Biochemist: The site has a tryptophan on a helix, with glutamates and a leucine close by. What protein is this?

Structural biologist: A DUF4440 domain-containing protein from Ensifer, possibly just one domain of it, and the binder is a nanobody. The structures are predictions, and every change in binding is a model's assessment of them, not a measurement.

Biochemist: The target sequence is MPRMRPIPAIGQARGVSSPGARDVSAVLALVARVEETQWLRDVDGFVSLLAPQAVWTTAFGRQIVGAPAIHAFTAAVLPNLFRDFQALYDVERITFLHADVVAVNVRQIPVDAEGNRRPGEDEGRPLYILRRHDGAWRIVVAQNTTHQNEKIAAQQRAVDEATSGETQAHE

The starting nanobody is QVQLQESGGGLVQAGGSLRLSCAASGSINSNYIMGWYRQAPGKQRELVAVIANDKTRYADSVKGRFTISRDNAKNTVYLQMDSLRPEDTAVYYCNARERGSPYDMYWGQGTQVTVSS

Co-folded model of the target and the binder:
């Protein structure tokens, strides 16, 4: 069955001109290339999308600085991680912070071979900061984040109870 | 729209070889990622091999034994399977996915491969 990518929310910071369709399309194409390189286990292809001094923070909080270090880490992890897993990368939001700088919110959806959502696997919510230099967009900073549905729901319930002014503990 | 038809399956002794073919009814070109998947009874469908341009990826269980290739002039994708084992027994499916498109996948009907010990 055909699946349509959702249309991202497009915005800009105060004082930044409205983005053109070409810029939006180029940003979407870069994220689609990230998706593809991960699926193909194409380490060189993935790193080619990064700025030389890019900083990548993993979902577990490890900060990896520079394209050579990110290459070494990816080469060690990608071939053996999630053997039959792949993820669909849906862009949820593109925010132009500057004409040449964008923040991109991505939803990583773990899927099986047939493209169906894998039950029991957490989604990712990476943030990518892209910069355009010499006509090409590249990732300069990235933060991977795991969207832990069960823990988030529990945390949200605790916040809701505390902000409603009712608690089980009396003082 | 792409329509896919597999052929070349059958019964083979362990240690033997088979070559699967996948004929496409539409033009397949560099804009398609082509693949072979398999499904054994009671198991989930799993990746065997994919090819995009010159990049290939293989499942660990078949590395060194299976080779995916494609001939764009013939609109055909091949899976050469060597050193077959009983655990390779499955229905093998051809798959096509257009690069950059929303997640559309085209599947063949499947061809049975049975490896006897």
């Amino acid at each position: 069955m055909p699946r349509m990518r959702p249309i991202p929310a497009i915005g800009q910071a105060r004082g930044v001109s409205s983005p053109g369709a070409r810029d939006v399309s180029a940003v979407l194409a870069l994220v689609a290339r990230v998706e593809e390189t991960q699926w193909l286990r194409d380490v060189d292809g993935f790193v080619s999308l990064l700025a030389p001094q890019a900083v990548w923070t993993t979902a577990f909080g490890r900060q990896i600085v520079g394209a050579p270090a990110i290459h070494a880490f990816t080469a060690a992890v990608l071939p053996n991680l999630f053997r039959d897993f792949q993820a669909l990368y849906d862009v949820e939001r593109i925010t132009f912070l500057h004409a040449d700088v964008v923040a991109v919110n991505v939803r990583q959806i773990p899927v099986d071979a047939e493209g169906n959502r894998r039950p029991g696997e957490d989604e990712g919510r990476p943030l990518y900061i892209l910069r355009r230099h010499d006509g090409a967009w590249r990732i300069v900073v990235a933060q991977n984040t795991t969207h832990q549905n069960e823990k988030i729901a529990a945390q949200q319930r605790a916040v809701d109870e505390a902000t409603s002014g009712e608690t089980q503990a009396h003082e | 729209q792409v329509q896919l038809q597999e052929s070349g399956g059958g019964l083979v002794q362990a240690g033997g070889s088979l070559r699967l073919s996948c004929a496409a009814s539409g033009s397949i070109n560099s804009n398609y990622i082509m693949g072979w998947y398999r499904q054994a009874p009671g198991k989930q469908r799993e990746l065997v091999a994919v090819i995009a341009n010159d990049k290939t990826r293989y499942a660990d269980s078949v590395k060194g034994r299976f080779t995916i290739s494609r001939d764009n002039a013939k609109n055909t994708v091949y899976l050469q399977m060597d050193s077959l084992r009983p655990e390779d027994t499955a229905v093998y499916y051809c798959n096509a996915r257009e690069r950059g498109s929303p997640y559309d996948m085209y599947w063949g009907q499947g061809t049975q491969v049975t490896v006897s010990s």

How do we follow the mutations?

Structural biologist: Numbering is sequential along each chain, with no antibody scheme. Each step mutates the template, meaning the best design so far, and is compared with it. Mutated residues are always the nanobody's, and the partners I name are the target's.

Biochemist: The first step is R99→P in CDR3. The arginine forms a salt bridge with target E36 but sits near the like charge of R33. What happens?

Structural biologist: Predicted binding is much weaker, so the template stays. The model cannot place the nanobody reliably. Losing the salt bridge or stiffening the loop could be responsible in this background.

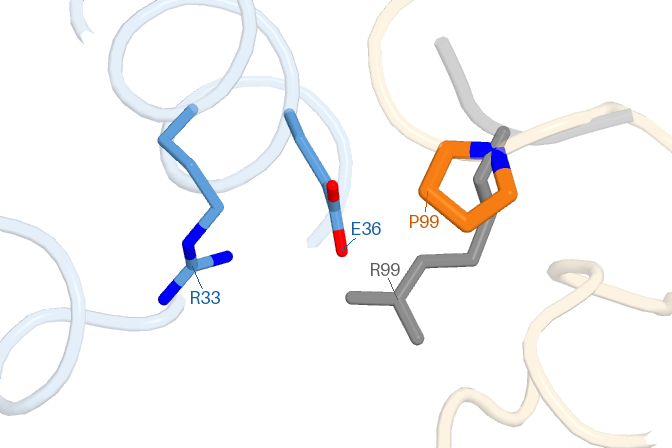
R99→P near target R33 and E36, with the old side chain gray, the new one orange and target residues blue. Throughout, dashed lines are the polar contacts of just the one model drawn; the discussion ignores those that don't recur across predictions.

Biochemist: What about T56→K with R57→L in CDR2? T56 just grazes target L40. R57 hydrogen-bonds to the backbones of W39 and R83 and lies against L40 and the positively charged R41.

Structural biologist: The calculation strongly disfavors the pair, and no dependable arrangement emerges. A leucine side chain cannot donate those hydrogen bonds, a plausible cause, though the new lysine may contribute.

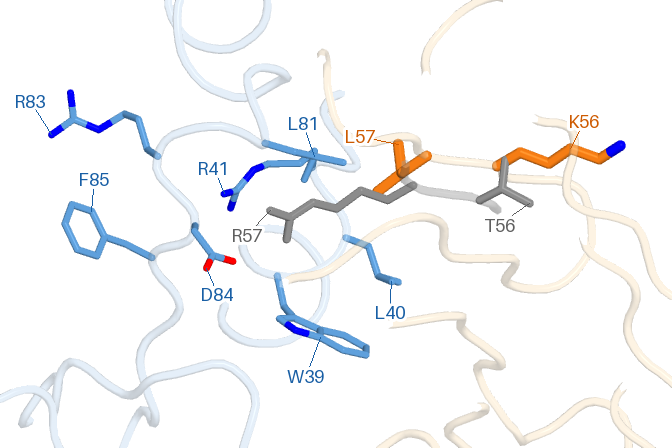
T56→K and R57→L, with target W39, L40, R41 and R83.

Biochemist: Next come R99→E and S101→I. R99 has its bridge to target E36, while S101 has no consistent partner.

Structural biologist: That variant is predicted to bind far more weakly, and it docks differently. E99 pairs with target R118, close to the like-charged E121. I101 meets Q38, F46, T74 and Y89, and its backbone hydrogen-bonds to N144. A glutamate facing E36 would be repelled, which might encourage the move.

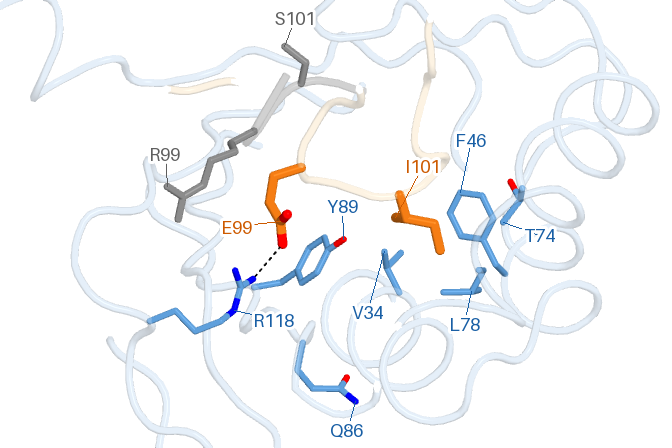
R99→E and S101→I, with the old binder laid onto the new pose, near target F46, T74, Y89 and R118.

Biochemist: And I33→E in CDR1? The isoleucine rests against target E36 and W39.

Structural biologist: Predicted binding is sharply reduced, with the placement left uncertain. The likely trouble is a negative charge set beside E36, where a nonpolar side chain had covered the tryptophan.

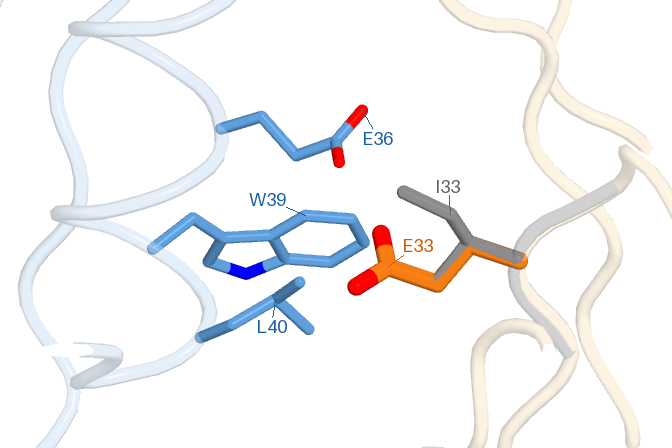
I33→E, laid onto the earlier design's pose, with target E36, W39 and L40.

Biochemist: Suppose I33→F comes with R57→E, changing both that contact with target W39 and the arginine's backbone hydrogen bonds?

Structural biologist: Together they are predicted to weaken binding greatly, and again no trustworthy complex appears. Glutamate might complement target R41, but it cannot donate to backbone carbonyls. Phenylalanine may also be too bulky. The two effects can't be separated.

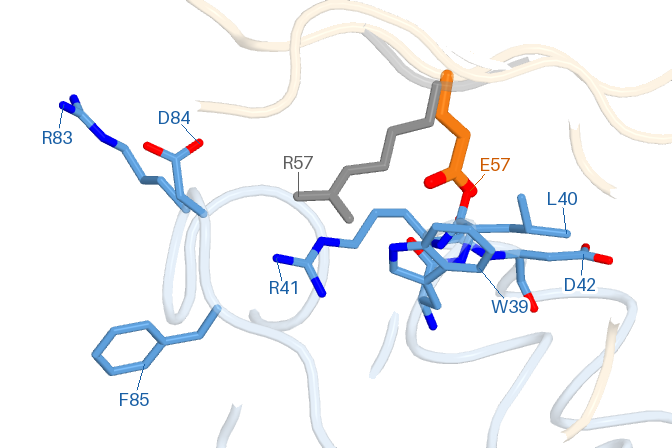
R57→E, laid onto the earlier design's pose, with target W39, R41 and R83.

Biochemist: Now R99→P with Y103→R. Besides R99's salt bridge, that involves a tyrosine lying against target R3, R5 and L88 and hydrogen-bonding to D90.

Structural biologist: This step is heavily disfavored by the calculation. R103 forms a salt bridge with target D90 and still touches L88, but presses its charge against R5. P99 hardly reaches E36, although the nanobody's G100 gains a backbone hydrogen bond to R5. The proline alone is already costly in this template, so the arginine's share is unclear.

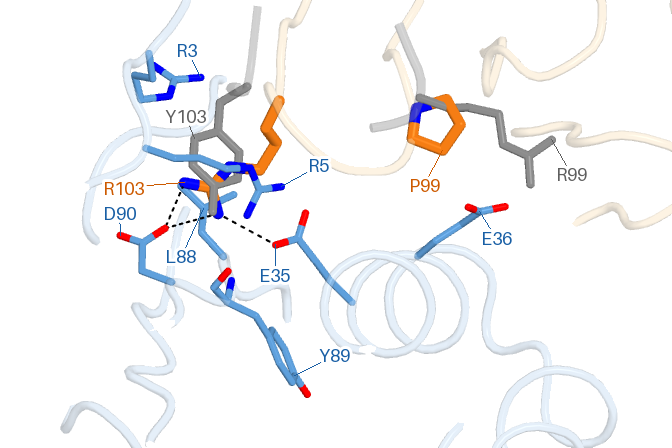
R99→P and Y103→R, with target R5, E36, L88 and D90.

Biochemist: How do V50→L and P102→S fare? V50 in CDR2 contacts target W39, and P102 in CDR3 contacts R5.

Structural biologist: Predicted binding is improved, and this becomes the template. L50 reaches both W39 and L40. S102 only brushes R3 and M4, but the nanobody gains backbone hydrogen bonds from G100 to target R5 and from Y103 to target R3. Leucine may fill the nonpolar patch better, and serine may let the loop settle, but neither can be credited alone.

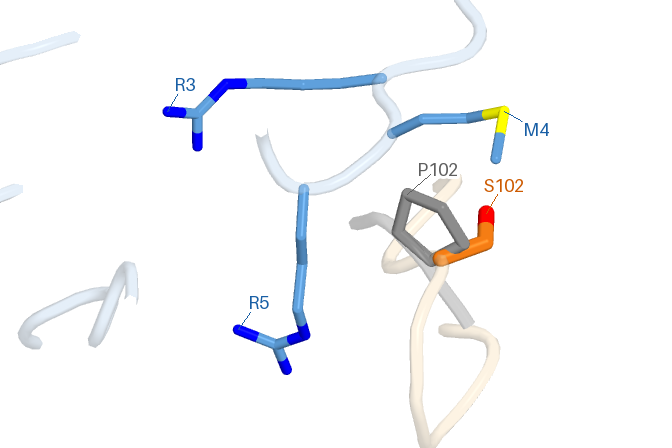
P102→S, with target R3, M4 and R5.

Biochemist: Then A52→G and K55→Y in CDR2. The alanine touches target L40, and the lysine has a salt bridge with D42.

Structural biologist: The variant is predicted to bind much more weakly. Y55 lies along L40, R41 and D42 and hydrogen-bonds to the R41 backbone, while G52 almost loses L40. The new contacts apparently don't repay the loss of the charge pair and the methyl group.

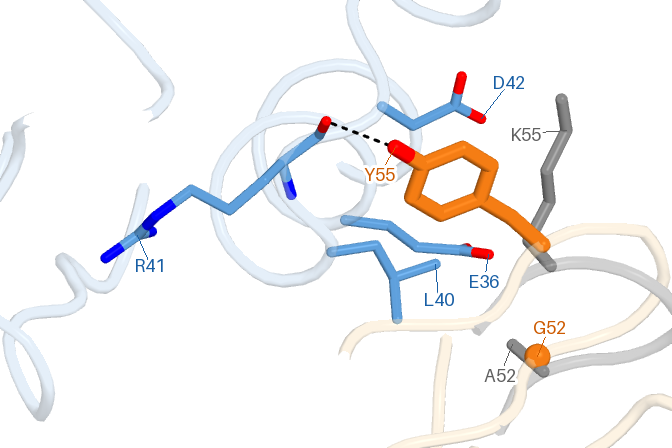
A52→G and K55→Y, with target L40, R41 and D42.

Biochemist: What does L50→I do, where the leucine meets target W39 and L40?

Structural biologist: Predicted binding is essentially unchanged, so leucine stays. Isoleucine touches the same residues, suggesting that the patch accepts either branching pattern.

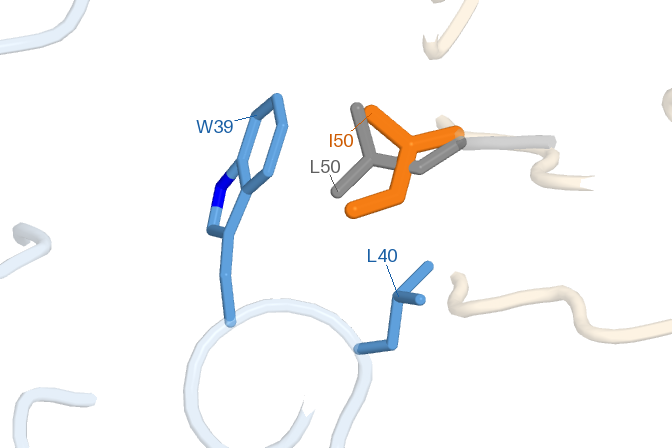
L50→I, with target W39 and L40.

Biochemist: Next is R99→P with D104→G. R99 still pairs with target E36, and D104 touches P2 and hydrogen-bonds to the R3 backbone.

Structural biologist: The calculation favors this pair, and both mutations enter the template. P99 now nestles against target A32 and E36, and G104 scarcely meets P2. The nanobody's A52 gains contact with E36, N53 a hydrogen bond to it, and Y37 one to the A113 backbone. L50 loosens from L40, and Y103 loses its backbone bond to R3.

Biochemist: Why does proline behave differently here?

Structural biologist: Perhaps glycine gives the loop enough freedom to accommodate it. But this template also carries L50 and S102, so I can only infer that the proline depends on its surroundings.

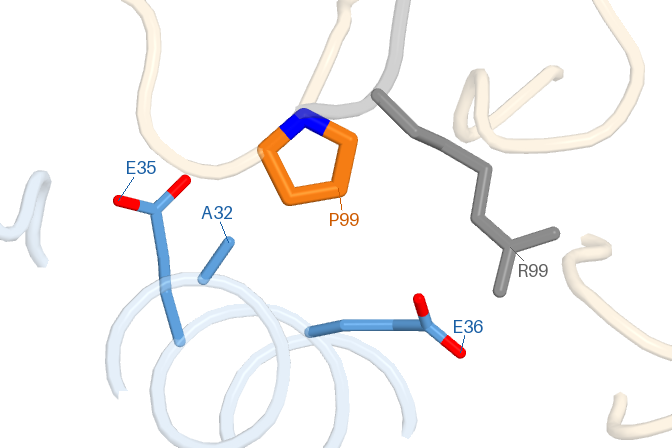
R99→P, with target A32, E35 and E36.

Biochemist: What about N29→S with N53→Y? N29 has no regular target contact, and N53 has that hydrogen bond to E36.

Structural biologist: Predicted binding is about the same, and the template is kept. S29 also stays clear of the target. Y53 leans on E36, while the nanobody's K55 loses its salt bridge with D42. The ring's contact may offset the lost polar interactions.

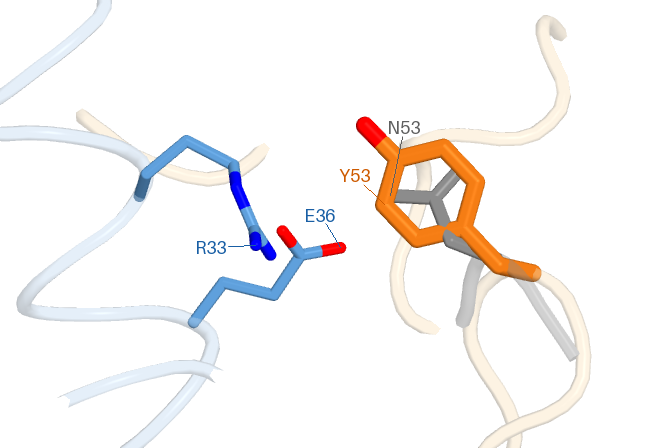
N53→Y, with target R33 and E36.

Biochemist: And N53→S with G104→I, starting from the bond to target E36 and the glycine's faint contact with P2?

Structural biologist: Predicted binding is far weaker. I104 does contact P2 and L50 regains L40, but S53 finds no steady partner. The nanobody also loses Y37's bond to A113, A52's contact with E36 and K55's with L40. Serine may be too short, or isoleucine may restrict the loop.

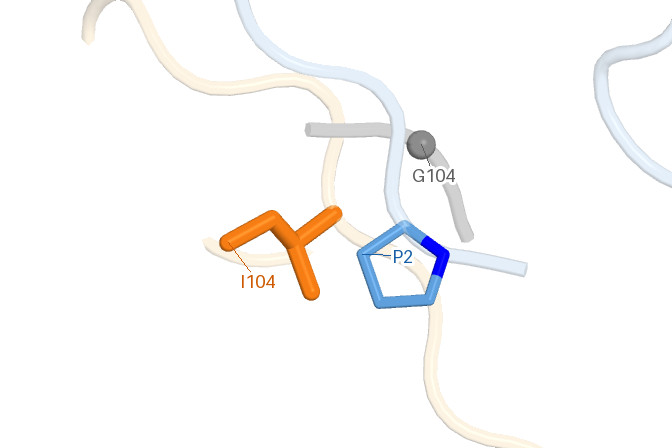
G104→I, with target P2.

Biochemist: What if N53→Y comes by itself, replacing the asparagine bonded to target E36?

Structural biologist: The calculation shows no real preference, so N53 remains. This time tyrosine contacts target R33, E36 and D42, hydrogen-bonding to R33 and D42. The contacts don't explain why that brings no gain.

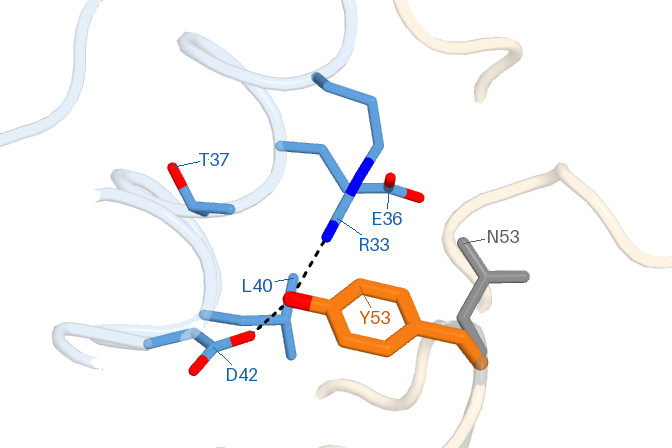
N53→Y, with target R33, E36 and D42.

Biochemist: Now L50→P. In the current template, the leucine touches target W39 and L40 only lightly.

Structural biologist: That is predicted to weaken binding severely. Proline contacts both residues, but its neighbors suffer: the nanobody's I33 loses L40, and A52 and N53 lose E36. Proline lacks a backbone NH and probably distorts the strand that positions them.

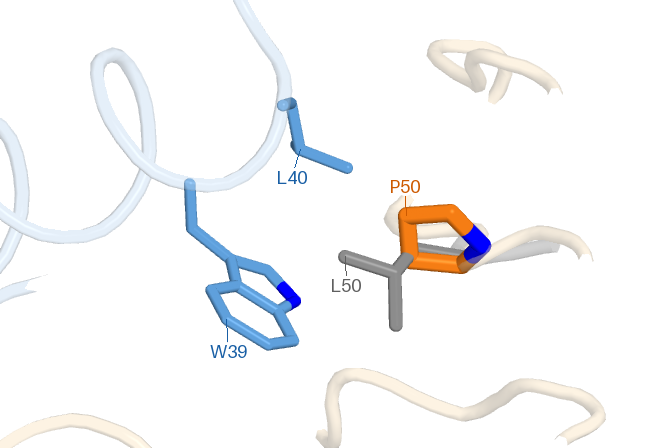
L50→P, with target W39 and L40.

Biochemist: How about I33→L with L50→E? I33 now contacts target E36, W39 and L40, with L50 at the edge of the same patch.

Structural biologist: Predicted binding is greatly reduced, and the model settles on no convincing complex. A charge against that nonpolar surface is the obvious suspect, though the change of shape at position 33 could matter too.

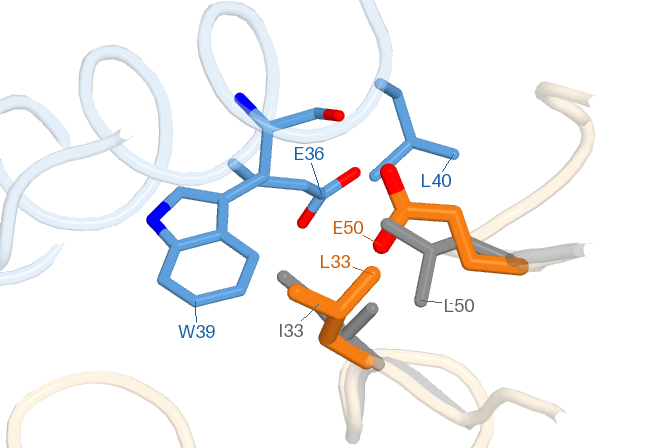
I33→L and L50→E, laid onto the earlier design's pose, with target E36, W39 and L40.

Biochemist: And I51→L, where the isoleucine only skims target L40?

Structural biologist: Predicted binding hardly moves, and I51 is retained. Leucine is just as marginal a contact, so this side chain probably contributes little to the interface.

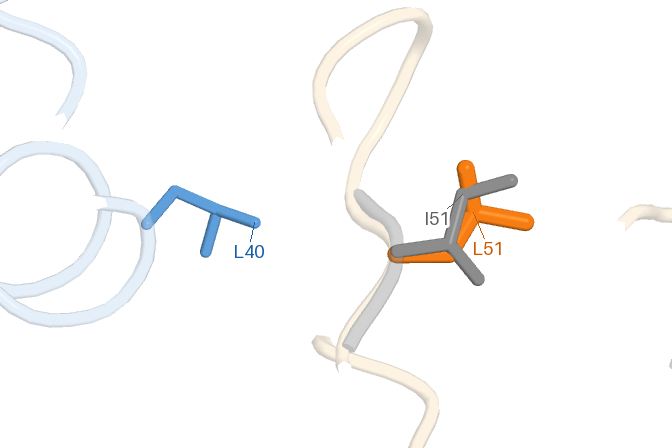
I51→L, with target L40.

Biochemist: Then R97→H in CDR3. The arginine has a salt bridge with target E35 and lies against W39 and L88.

Structural biologist: This one is predicted to bind more tightly and is carried forward. H97 hydrogen-bonds to E35 and keeps W39 and L88, while P99 gains contact with E35. The nanobody gives up Y37's bond to A113 and a contact between M105 and E114. A compact ring may fit beside the tryptophan better while still satisfying the glutamate.

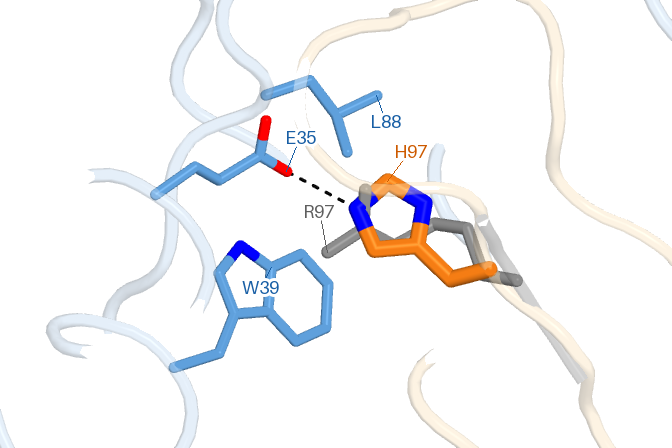
R97→H, with target E35, W39 and L88.

Biochemist: Which design is best overall?

Structural biologist: That one, carrying V50→L, R97→H, R99→P, P102→S and D104→G. Its predicted binding is much stronger than the starting nanobody's, and its interface is modelled with confidence.

Its sequence is QVQLQESGGGLVQAGGSLRLSCAASGSINSNYIMGWYRQAPGKQRELVALIANDKTRYADSVKGRFTISRDNAKNTVYLQMDSLRPEDTAVYYCNAHEPGSSYGMYWGQGTQVTVSS

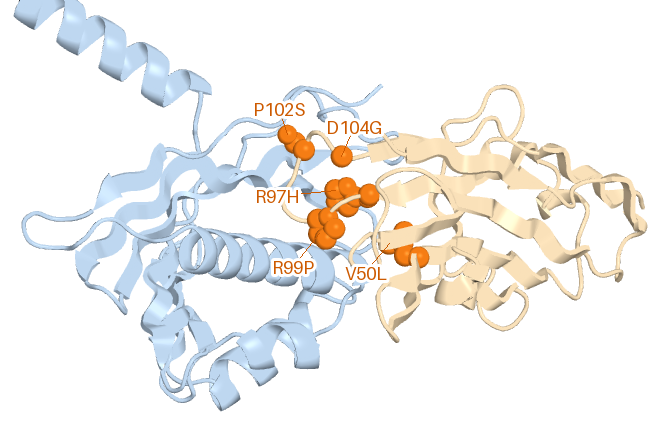
The final complex, with the target pale blue, the binder pale orange and side chains that differ from the start as orange spheres.

Biochemist: So what does this target want from a binder?

Structural biologist: The predictions favor nonpolar cover for target W39 and L40, supplied by I33, A52 and leucine or isoleucine at 50. Around that, they favor polar partners: histidine at 97 for target E35, asparagine or tyrosine at 53 beside E36, K55 for D42, and R57 donating to the W39 and R83 backbones. The framework adds salt bridges, from R45 to target E114 and D60 to target R83, though no step tests them.

In CDR3, they favor P99 against the target helix when S102 and G104 accompany it. In the best design, S102 hydrogen-bonds to target R3 and D90, and Y103 lies along target residues R3 to P6.

They disfavor glutamate at 33, proline at 50, and proline at 99 in the starting loop. Combinations that put a charge at 50, remove K55 or R57, or place isoleucine at 104 also fare poorly, though the blame there is shared. Extra contacts at one residue count for little in these predictions if the neighbors lose theirs.